The target is a TRAM domain-containing protein from a Candidatus Rokubacteria bacterium.

Target sequence: MGTEAVHREGHVPARAITGRSRRLRALGHRKNLAFRQRLLGTAQEVLVLGTRDRVTGRLTGLTGNYVDVTFDGPDTLIGRLAMVRITAVHAKATDGERMP

Starting nanobody, numbered sequentially rather than by an antibody scheme: QVQLQESGGGLVQAGGSLRLSCAASGRTSSIKLMAWFRQTPGKEREFVAAIVLSTGSTLYADSVKGRLTISRGNAKNTVSLQMNVLKPDDTAVYYCAASERLNSLDPDYWGQGTQVTVSS

This is the structural model for those sequences.
Amino acid sequence: MGTEAVHREGHVPARAITGRSRRLRALGHRKNLAFRQRLLGTAQEVLVLGTRDRVTGRLTGLTGNYVDVTFDGPDTLIGRLAMVRITAVHAKATDGERMP
Amino acid sequence: QVQLQESGGGLVQAGGSLRLSCAASGRTSSIKLMAWFRQTPGKEREFVAAIVLSTGSTLYADSVKGRLTISRGNAKNTVSLQMNVLKPDDTAVYYCAASERLNSLDPDYWGQGTQVTVSS
Repeated sequence: MGTEAVHREGHVPARAITGRSRRLRALGHRKNLAFRQRLLGTAQEVLVLGTRDRVTGRLTGLTGNYVDVTFDGPDTLIGRLAMVRITAVHAKATDGERMP
Repeated sequence: QVQLQESGGGLVQAGGSLRLSCAASGRTSSIKLMAWFRQTPGKEREFVAAIVLSTGSTLYADSVKGRLTISRGNAKNTVSLQMNVLKPDDTAVYYCAASERLNSLDPDYWGQGTQVTVSS
């Protein structure tokens, strides 16, 4: 007999967490740190996505190799191409600066 | 609620060309981006090209830049992939995809795929 009380308030069910994590991994959208580090200092063409980072307010652009790059820019770039220079690579983030 | 229909796949010799098409039907008014992905056996599905329907802006994987061209078709919610100078490495099942958002390349809808085989 292994019946236990269901966990209550404040806990995300394990199935829900696993599902979201599996979906992200299965779709292969994230490049590892070593790949992203090779881009440091390079100019990358990105498609500017429709959301901003909640903390920094920066835009996100997606390269053709599935690297998300965060950078400052106006909303008029959303849905368009922009050129960004990669300025920093972190464990879970890649930063850039919009090129003129 | 959205169905995607690919066409145009087949067998072609290396150096040749092929044009894939994809039409979206159903509740298509919310689609903002359409894309092509491809998959070879034993590997994960890989991004090929995307186009934003409202602006015509395009993004390409580095491996296909200059050889493959995504464009909007004459009909609404139709895209094509012109594939030139094909290489055996381009052999794959090509999937059409569509998204209602611009905030990720995590498509909401997928087609069933069309086989492209490039022989040497």

Every structure and every effect on binding here comes from a computational prediction, not a measurement.

## Round 1: CDR2 and CDR3 together

What does p.Ser57Tyr/p.Leu59Ile/p.Asn103Gln do to the nanobody? Its Ser57 hydrogen-bonds to the backbone of target Gly79 and touches Arg80. Binder Leu59 rests on target Leu47, Thr63 and Gly64, while Asn103 grazes target Leu49, Gly50 and Thr51.

Prediction: A large predicted loss, with no reliable bound structure. No single mutation can be blamed, and the starting design remains the parent, the best design so far.

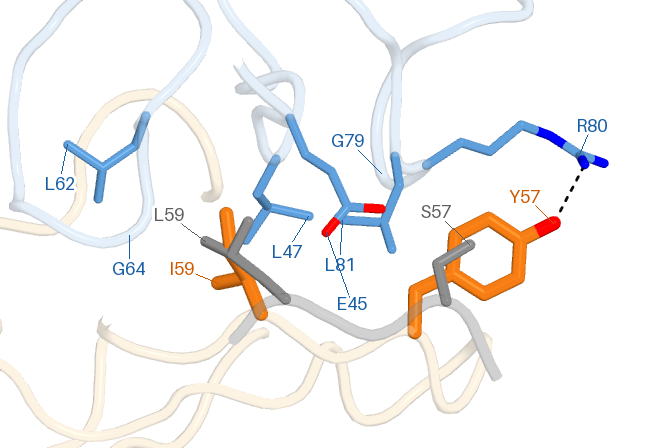
Mutations p.Ser57Tyr/p.Leu59Ile near target Leu47, Gly79 and Arg80, with old side chains gray, new ones orange and target residues blue. Throughout, dashed lines are the polar contacts of just the one model drawn; the description keeps to bonds found in a majority of the models.

## Round 2: Methionine at 105

Binder Leu105, in CDR3, lies against target Leu62 and Tyr66. How does p.Leu105Met fare?

Prediction: Predicted affinity is about unchanged, and the parent stays. The pose shifts, but methionine meets the same partners, plausibly because it is similarly sized and hydrophobic.

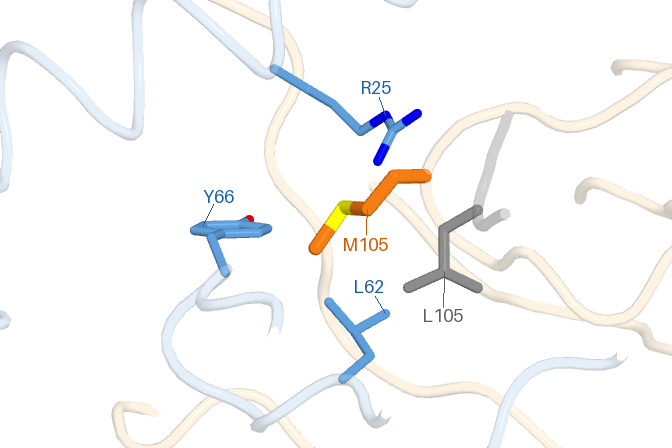
p.Leu105Met near target Leu62 and Tyr66, with the parent overlaid on the new pose.

## Round 3: A longer acid at 106

Binder Asp106, in CDR3, has no consistent target contact. What comes of p.Asp106Glu?

Prediction: Predicted affinity rises, making this the new parent. Glu106 reaches Leu24 on a target helix, so its extra methylene may supply useful reach without changing the charge.

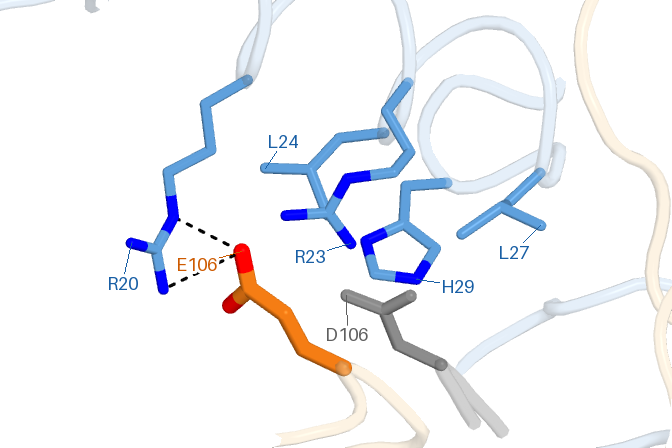
p.Asp106Glu near target Arg23, Leu24 and Leu27.

## Round 4: An isomer in CDR1

Binder Leu33 only brushes target Leu47. Does p.Leu33Ile matter?

Prediction: Predicted affinity holds about level, so the parent stays. Ile33 makes no lasting contact. In a shifted pose, binder Asn103 meets target Thr51, while binder Glu44 and Glu106 leave target Ala26 and Leu24, changes that may cancel out.

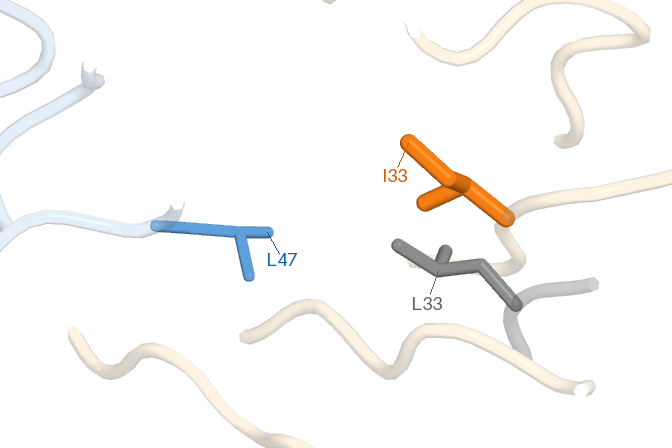
p.Leu33Ile near target Leu47.

## Round 5: Glutamine at 52

Binder Val52, in CDR2, sits against target Leu47 and Gly79. What happens with p.Val52Gln?

Prediction: Predicted affinity falls sharply, and the nanobody cannot be placed with confidence. A longer, polar side chain probably suits this nonpolar patch poorly.

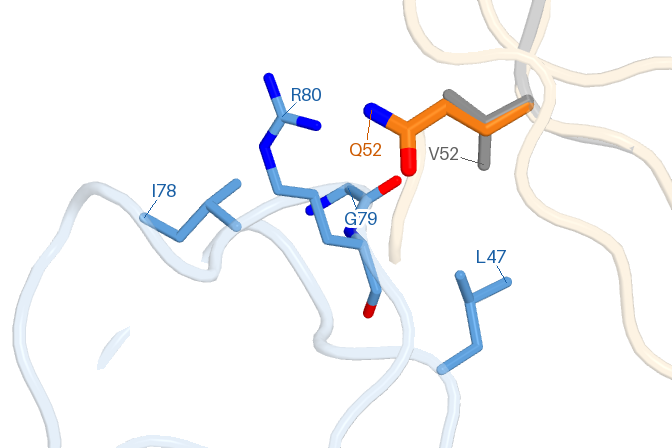
p.Val52Gln, overlaid on the parent's pose, near target Leu47 and Gly79.

## Round 6: One smaller, one larger

Binder Leu59 covers target Leu47, Thr63 and Gly64, and Glu106 touches target Leu24. What about p.Leu59Ala/p.Glu106Tyr?

Prediction: The variant is predicted to bind far more weakly, and no dependable complex emerges. Alanine would remove much of the hydrophobic packing at 59, though the tyrosine may also contribute.

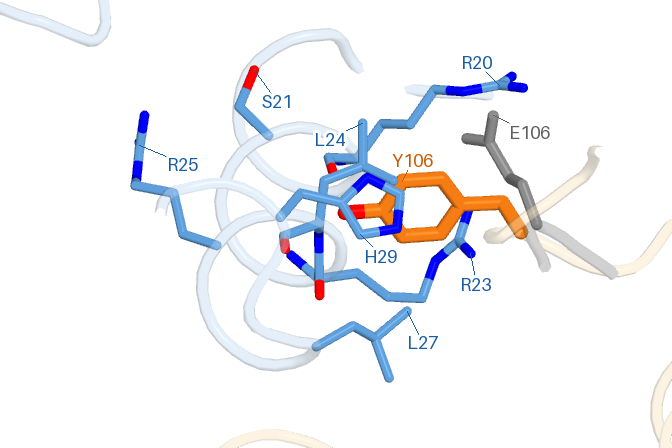
p.Glu106Tyr, overlaid on the parent's pose, near target Leu24 and Leu27.

## Round 7: Three leucines

What follows from p.Leu33Asn/p.Leu102Asn/p.Leu105Phe? Binder Leu33 skims target Leu47, and Leu102 shares a backbone hydrogen bond with target Gly50. Binder Leu105 contacts target Leu62 and Tyr66, with a backbone hydrogen bond to the latter.

Prediction: The predicted loss is large, and the binding pose becomes uncertain. Two hydrophobic side chains turn polar and a third grows, but their effects cannot be separated.

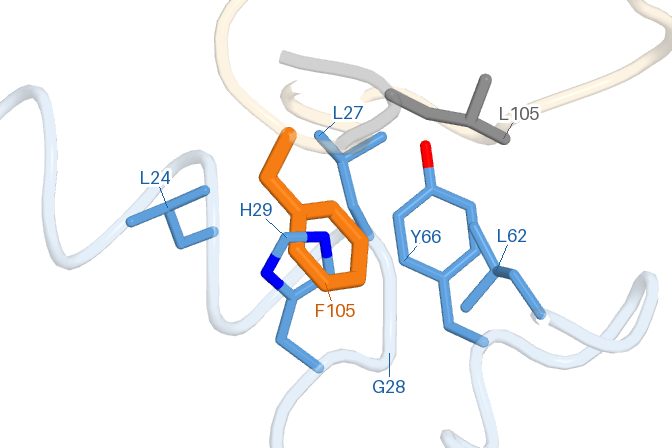
p.Leu105Phe, overlaid on the parent's pose, near target Leu62 and Tyr66.

## Round 8: Valine at 59

How does p.Leu59Val fare where leucine meets target Leu47, Thr63 and Gly64?

Prediction: Predicted affinity falls steeply, leaving no trustworthy pose. Hydrophobicity alone seems insufficient: valine is shorter and branches nearer the backbone, so it may not span the patch.

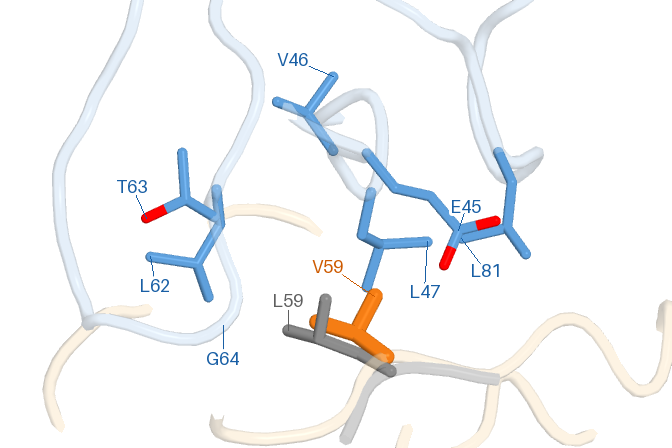
p.Leu59Val near target Leu47, Thr63 and Gly64.

## Round 9: Larger residues in CDR2

Binder Val52 touches target Leu47 and Gly79, and Ser57 touches target Arg80. What does p.Val52Leu/p.Ser57Trp do?

Prediction: A large predicted loss, without a convincing bound arrangement. Either side chain, or both, may be too big for the space between CDR2 and the target.

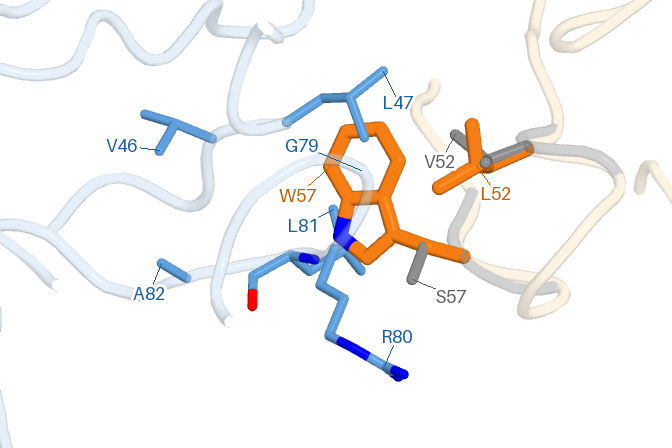
p.Val52Leu/p.Ser57Trp, overlaid on the parent's pose, near target Leu47, Gly79 and Arg80.

## Round 10: Glutamine at 59

What if p.Leu59Gln replaces the leucine resting on target Leu47, Thr63 and Gly64?

Prediction: This design is predicted to bind much more weakly, and its placement is unresolved. Glutamine has the reach, but burying its amide probably costs hydrogen bonds to water that the patch cannot replace.

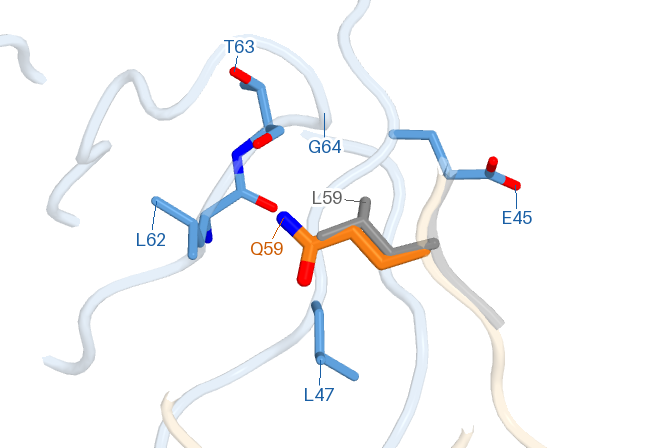
p.Leu59Gln, overlaid on the parent's pose, near target Leu47, Thr63 and Gly64.

## Round 11: Changing charges in two loops

What is the effect of p.Leu59Arg/p.Asn103Ser/p.Glu106Phe? Binder Leu59 contacts target Leu47, Thr63 and Gly64, Asn103 lightly meets target residues 49 to 51, and Glu106 leans on target Leu24.

Prediction: Predicted affinity falls a long way, with no credible complex to inspect. A charge at 59 is a plausible cause, given round 10, but it is not tested alone.

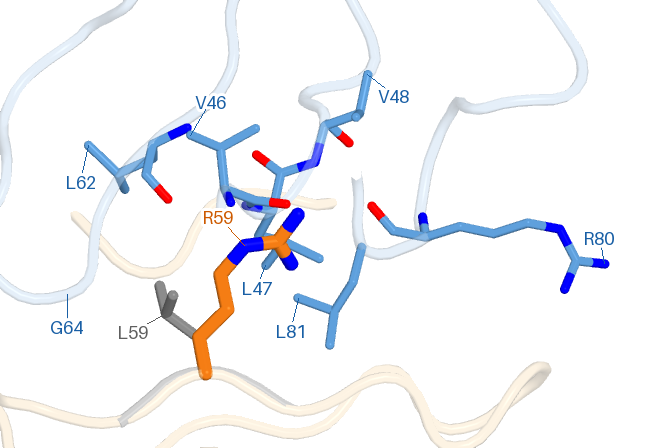
p.Leu59Arg, overlaid on the parent's pose, near target Leu47, Leu62 and Gly64.

## Round 12: Methionine at 59

How does p.Leu59Met compare with leucine against target Leu47, Thr63 and Gly64?

Prediction: A predicted loss. Methionine keeps those partners and adds target Glu45 and Val46, but the pose moves and binder Leu105 loses its packing against target Tyr66. The flexible chain may fit locally at a cost elsewhere.

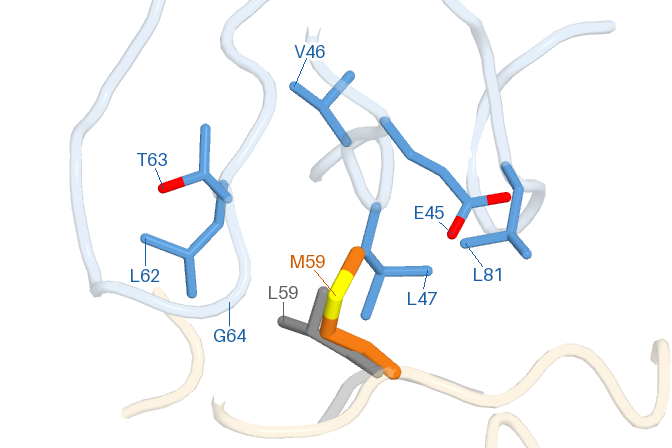
p.Leu59Met near target Glu45, Val46 and Leu47.

## Round 13: Alanine and aspartate

Binder Ser57 lies against target Arg80, while Asn103 grazes target residues 49 to 51. What does p.Ser57Ala/p.Asn103Asp bring?

Prediction: The pair is predicted to bind more tightly and is carried forward. Ala57 still touches target Arg80, Asp103 only brushes target Leu49 and Thr51, and a shift takes Glu106 off target Leu24. These contacts do not explain the gain.

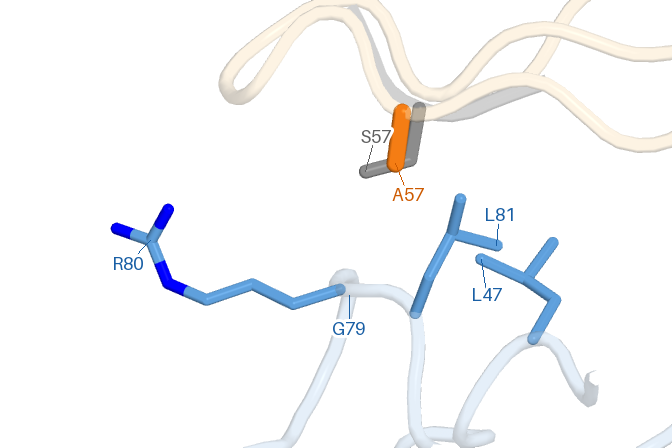
p.Ser57Ala near target Gly79 and Arg80.

## Round 14: Tryptophan at 105

In the new parent, Leu105 still rests on target Leu62 and Tyr66. What happens with p.Leu105Trp?

Prediction: Predicted affinity falls. Trp105 contacts target Tyr66 and Asp68 and makes a backbone hydrogen bond to Tyr66, but gives up target Leu62. Its bulk may push the nanobody into a less favorable position.

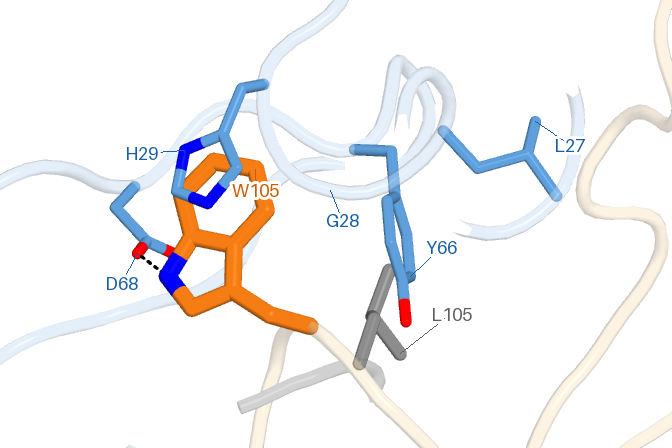
p.Leu105Trp near target Tyr66 and Asp68, with the parent overlaid on the new pose.

## Round 15: Leucine at 57

Binder Ala57 sits against target Arg80. How does p.Ala57Leu fare?

Prediction: The predicted loss is large, and no well-defined pose remains. Serine and alanine are both accommodated here, suggesting room for only a small side chain.

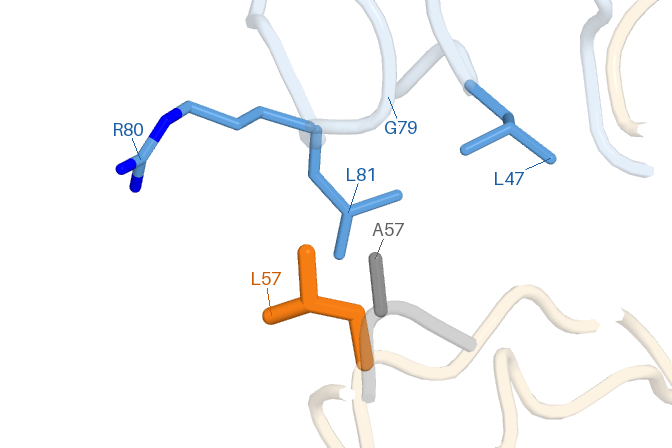
p.Ala57Leu near target Gly79, Arg80 and Leu81.

## Round 16: Lysine at 105

What if p.Leu105Lys replaces the leucine touching target Leu62 and Tyr66?

Prediction: A predicted gain, and a new parent. Lys105 itself has no persistent contact, but in the altered pose binder Ser104 takes over target Leu62 and Tyr66 and hydrogen-bonds to target Asp68. The benefit may be indirect, with lysine favoring solvent as its neighbor moves in.

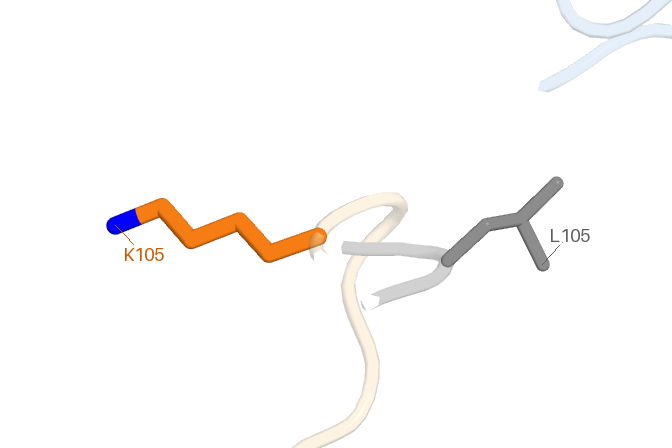
p.Leu105Lys, with the parent overlaid on the new pose and no target residue near enough to draw.

## Round 17: Three changes in CDR3

What does p.Ser99Ile/p.Ser104Asp/p.Glu106Asp do? Binder Ser99 has no regular partner, Ser104 engages target Leu62, Tyr66 and Asp68, and Glu106 lies near the like-charged target Glu4.

Prediction: Predicted affinity falls heavily. Ile99 and Asp104 make no stable contact, and binder Thr55 and Leu102 lose packing against target Gly79 and Leu49. New contacts in the shifted pose, including a salt bridge from Asp106 to target Arg25, do not compensate. Repulsion between Asp104 and target Asp68 is one possible cause.

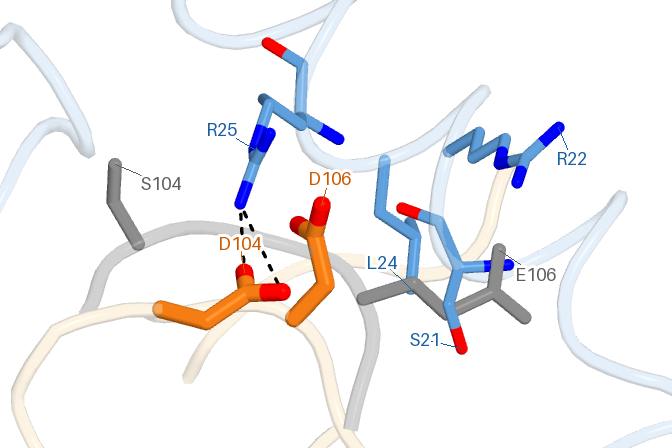
p.Ser104Asp/p.Glu106Asp with target Leu24 and Arg25, and the parent overlaid on the new pose.

## Round 18: Two hydrophobic swaps

Binder Leu59 now covers target Leu47, Leu62, Thr63 and Gly64. Binder Leu102 touches target Leu49 and bonds backbone to backbone with target Gly50. What comes of p.Leu59Phe/p.Leu102Ile?

Prediction: The variant is predicted to bind more weakly, so the parent stays. Phe59 adds target Val46 and Leu81, while Ile102 keeps the backbone bond and trades target Leu49 for Gly79. As the pose shifts, binder Asp62 and Ser104 gain backbone hydrogen bonds to target Gly64 and Tyr66. However, binder Glu44, Ala57 and Ser104 leave target Ala26, Arg80 and Leu62, respectively, which may outweigh the additions.

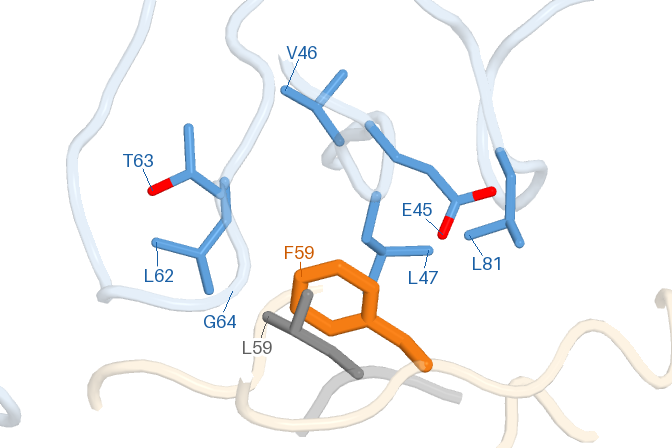
p.Leu59Phe near target Val46, Leu47 and Leu81.

## Round 19: The same swaps with proline

How about p.Leu59Phe/p.Leu102Ile/p.Ser104Pro? The parent's Leu59 touches target Leu47 and residues 62 to 64, and Leu102 meets target Leu49 and Gly50. Its Ser104 rests on target Leu62 and Tyr66 and hydrogen-bonds to Asp68.

Prediction: Predicted affinity rises, and all three mutations are kept. Binder Phe59, Ile102 and Asp62 make the contacts seen in round 18, but Pro104 holds on to target Leu62 while forming the backbone hydrogen bond to Tyr66. Proline is the only difference between the two variants, so it accounts for the reversal in this background. Its ring probably stiffens CDR3 and offers a nonpolar face to target Leu62.

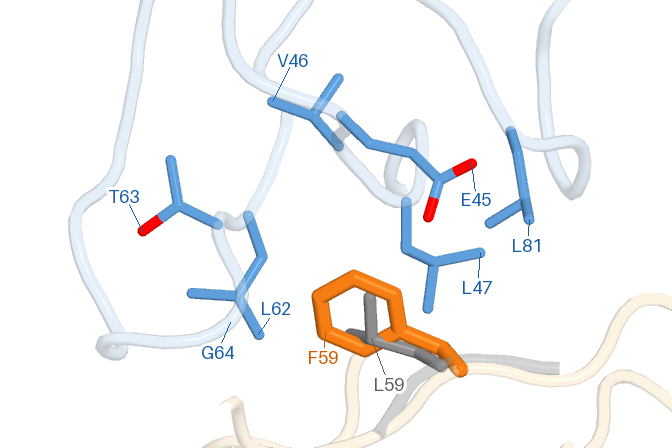
p.Leu59Phe near target Leu47, Leu62 and Leu81, with the parent overlaid on the new pose.

## What the predictions favor

The best design comes from round 19 and is predicted to bind far more tightly than the start. It carries p.Ser57Ala/p.Leu59Phe/p.Leu102Ile/p.Asn103Asp/p.Ser104Pro/p.Leu105Lys/p.Asp106Glu.

Its sequence: QVQLQESGGGLVQAGGSLRLSCAASGRTSSIKLMAWFRQTPGKEREFVAAIVLSTGATFYADSVKGRLTISRGNAKNTVSLQMNVLKPDDTAVYYCAASERIDPKEPDYWGQGTQVTVSS

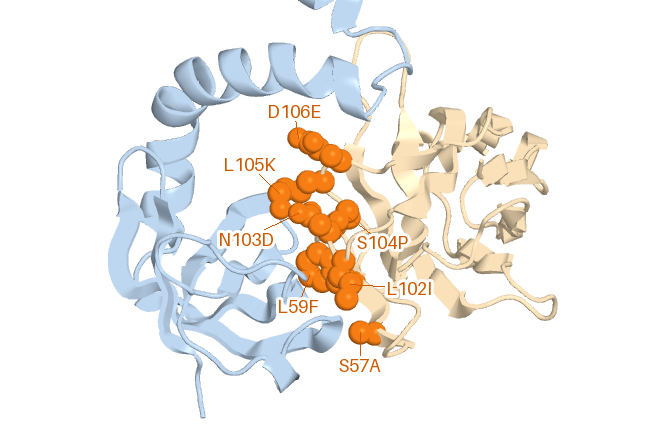
The whole final complex, with the target pale blue, the binder pale orange and side chains that differ from the start as orange spheres.

In CDR2, the predictions favor a close fit against the target strands bearing Leu47 and Gly79. That means compact, nonpolar valine at binder position 52, a small residue at 57 and a sizable hydrophobe at 59: leucine, or phenylalanine when accompanied by Ile102 and Pro104. Polar links from unmutated residues surround this core, joining binder Thr55 to target Gly79, Asp62 to target Gly64 and Asn65, and Lys65 to target Glu45.

In CDR3, they favor a backbone hydrogen bond from position 102 to target Gly50, proline at 104 against target Leu62, and lysine at 105. In the final model, that lysine lies along target Leu62 and Tyr66 and forms a salt bridge with target Asp68. Glutamate is preferred to aspartate at binder position 106, although its helix contact does not last.

The predictions argue against glutamine at binder positions 52 or 59, valine or methionine at 59, bulk at 57 and tryptophan at 105. An acid at 104, near target Asp68, is also suspect, though it is tested only alongside other mutations.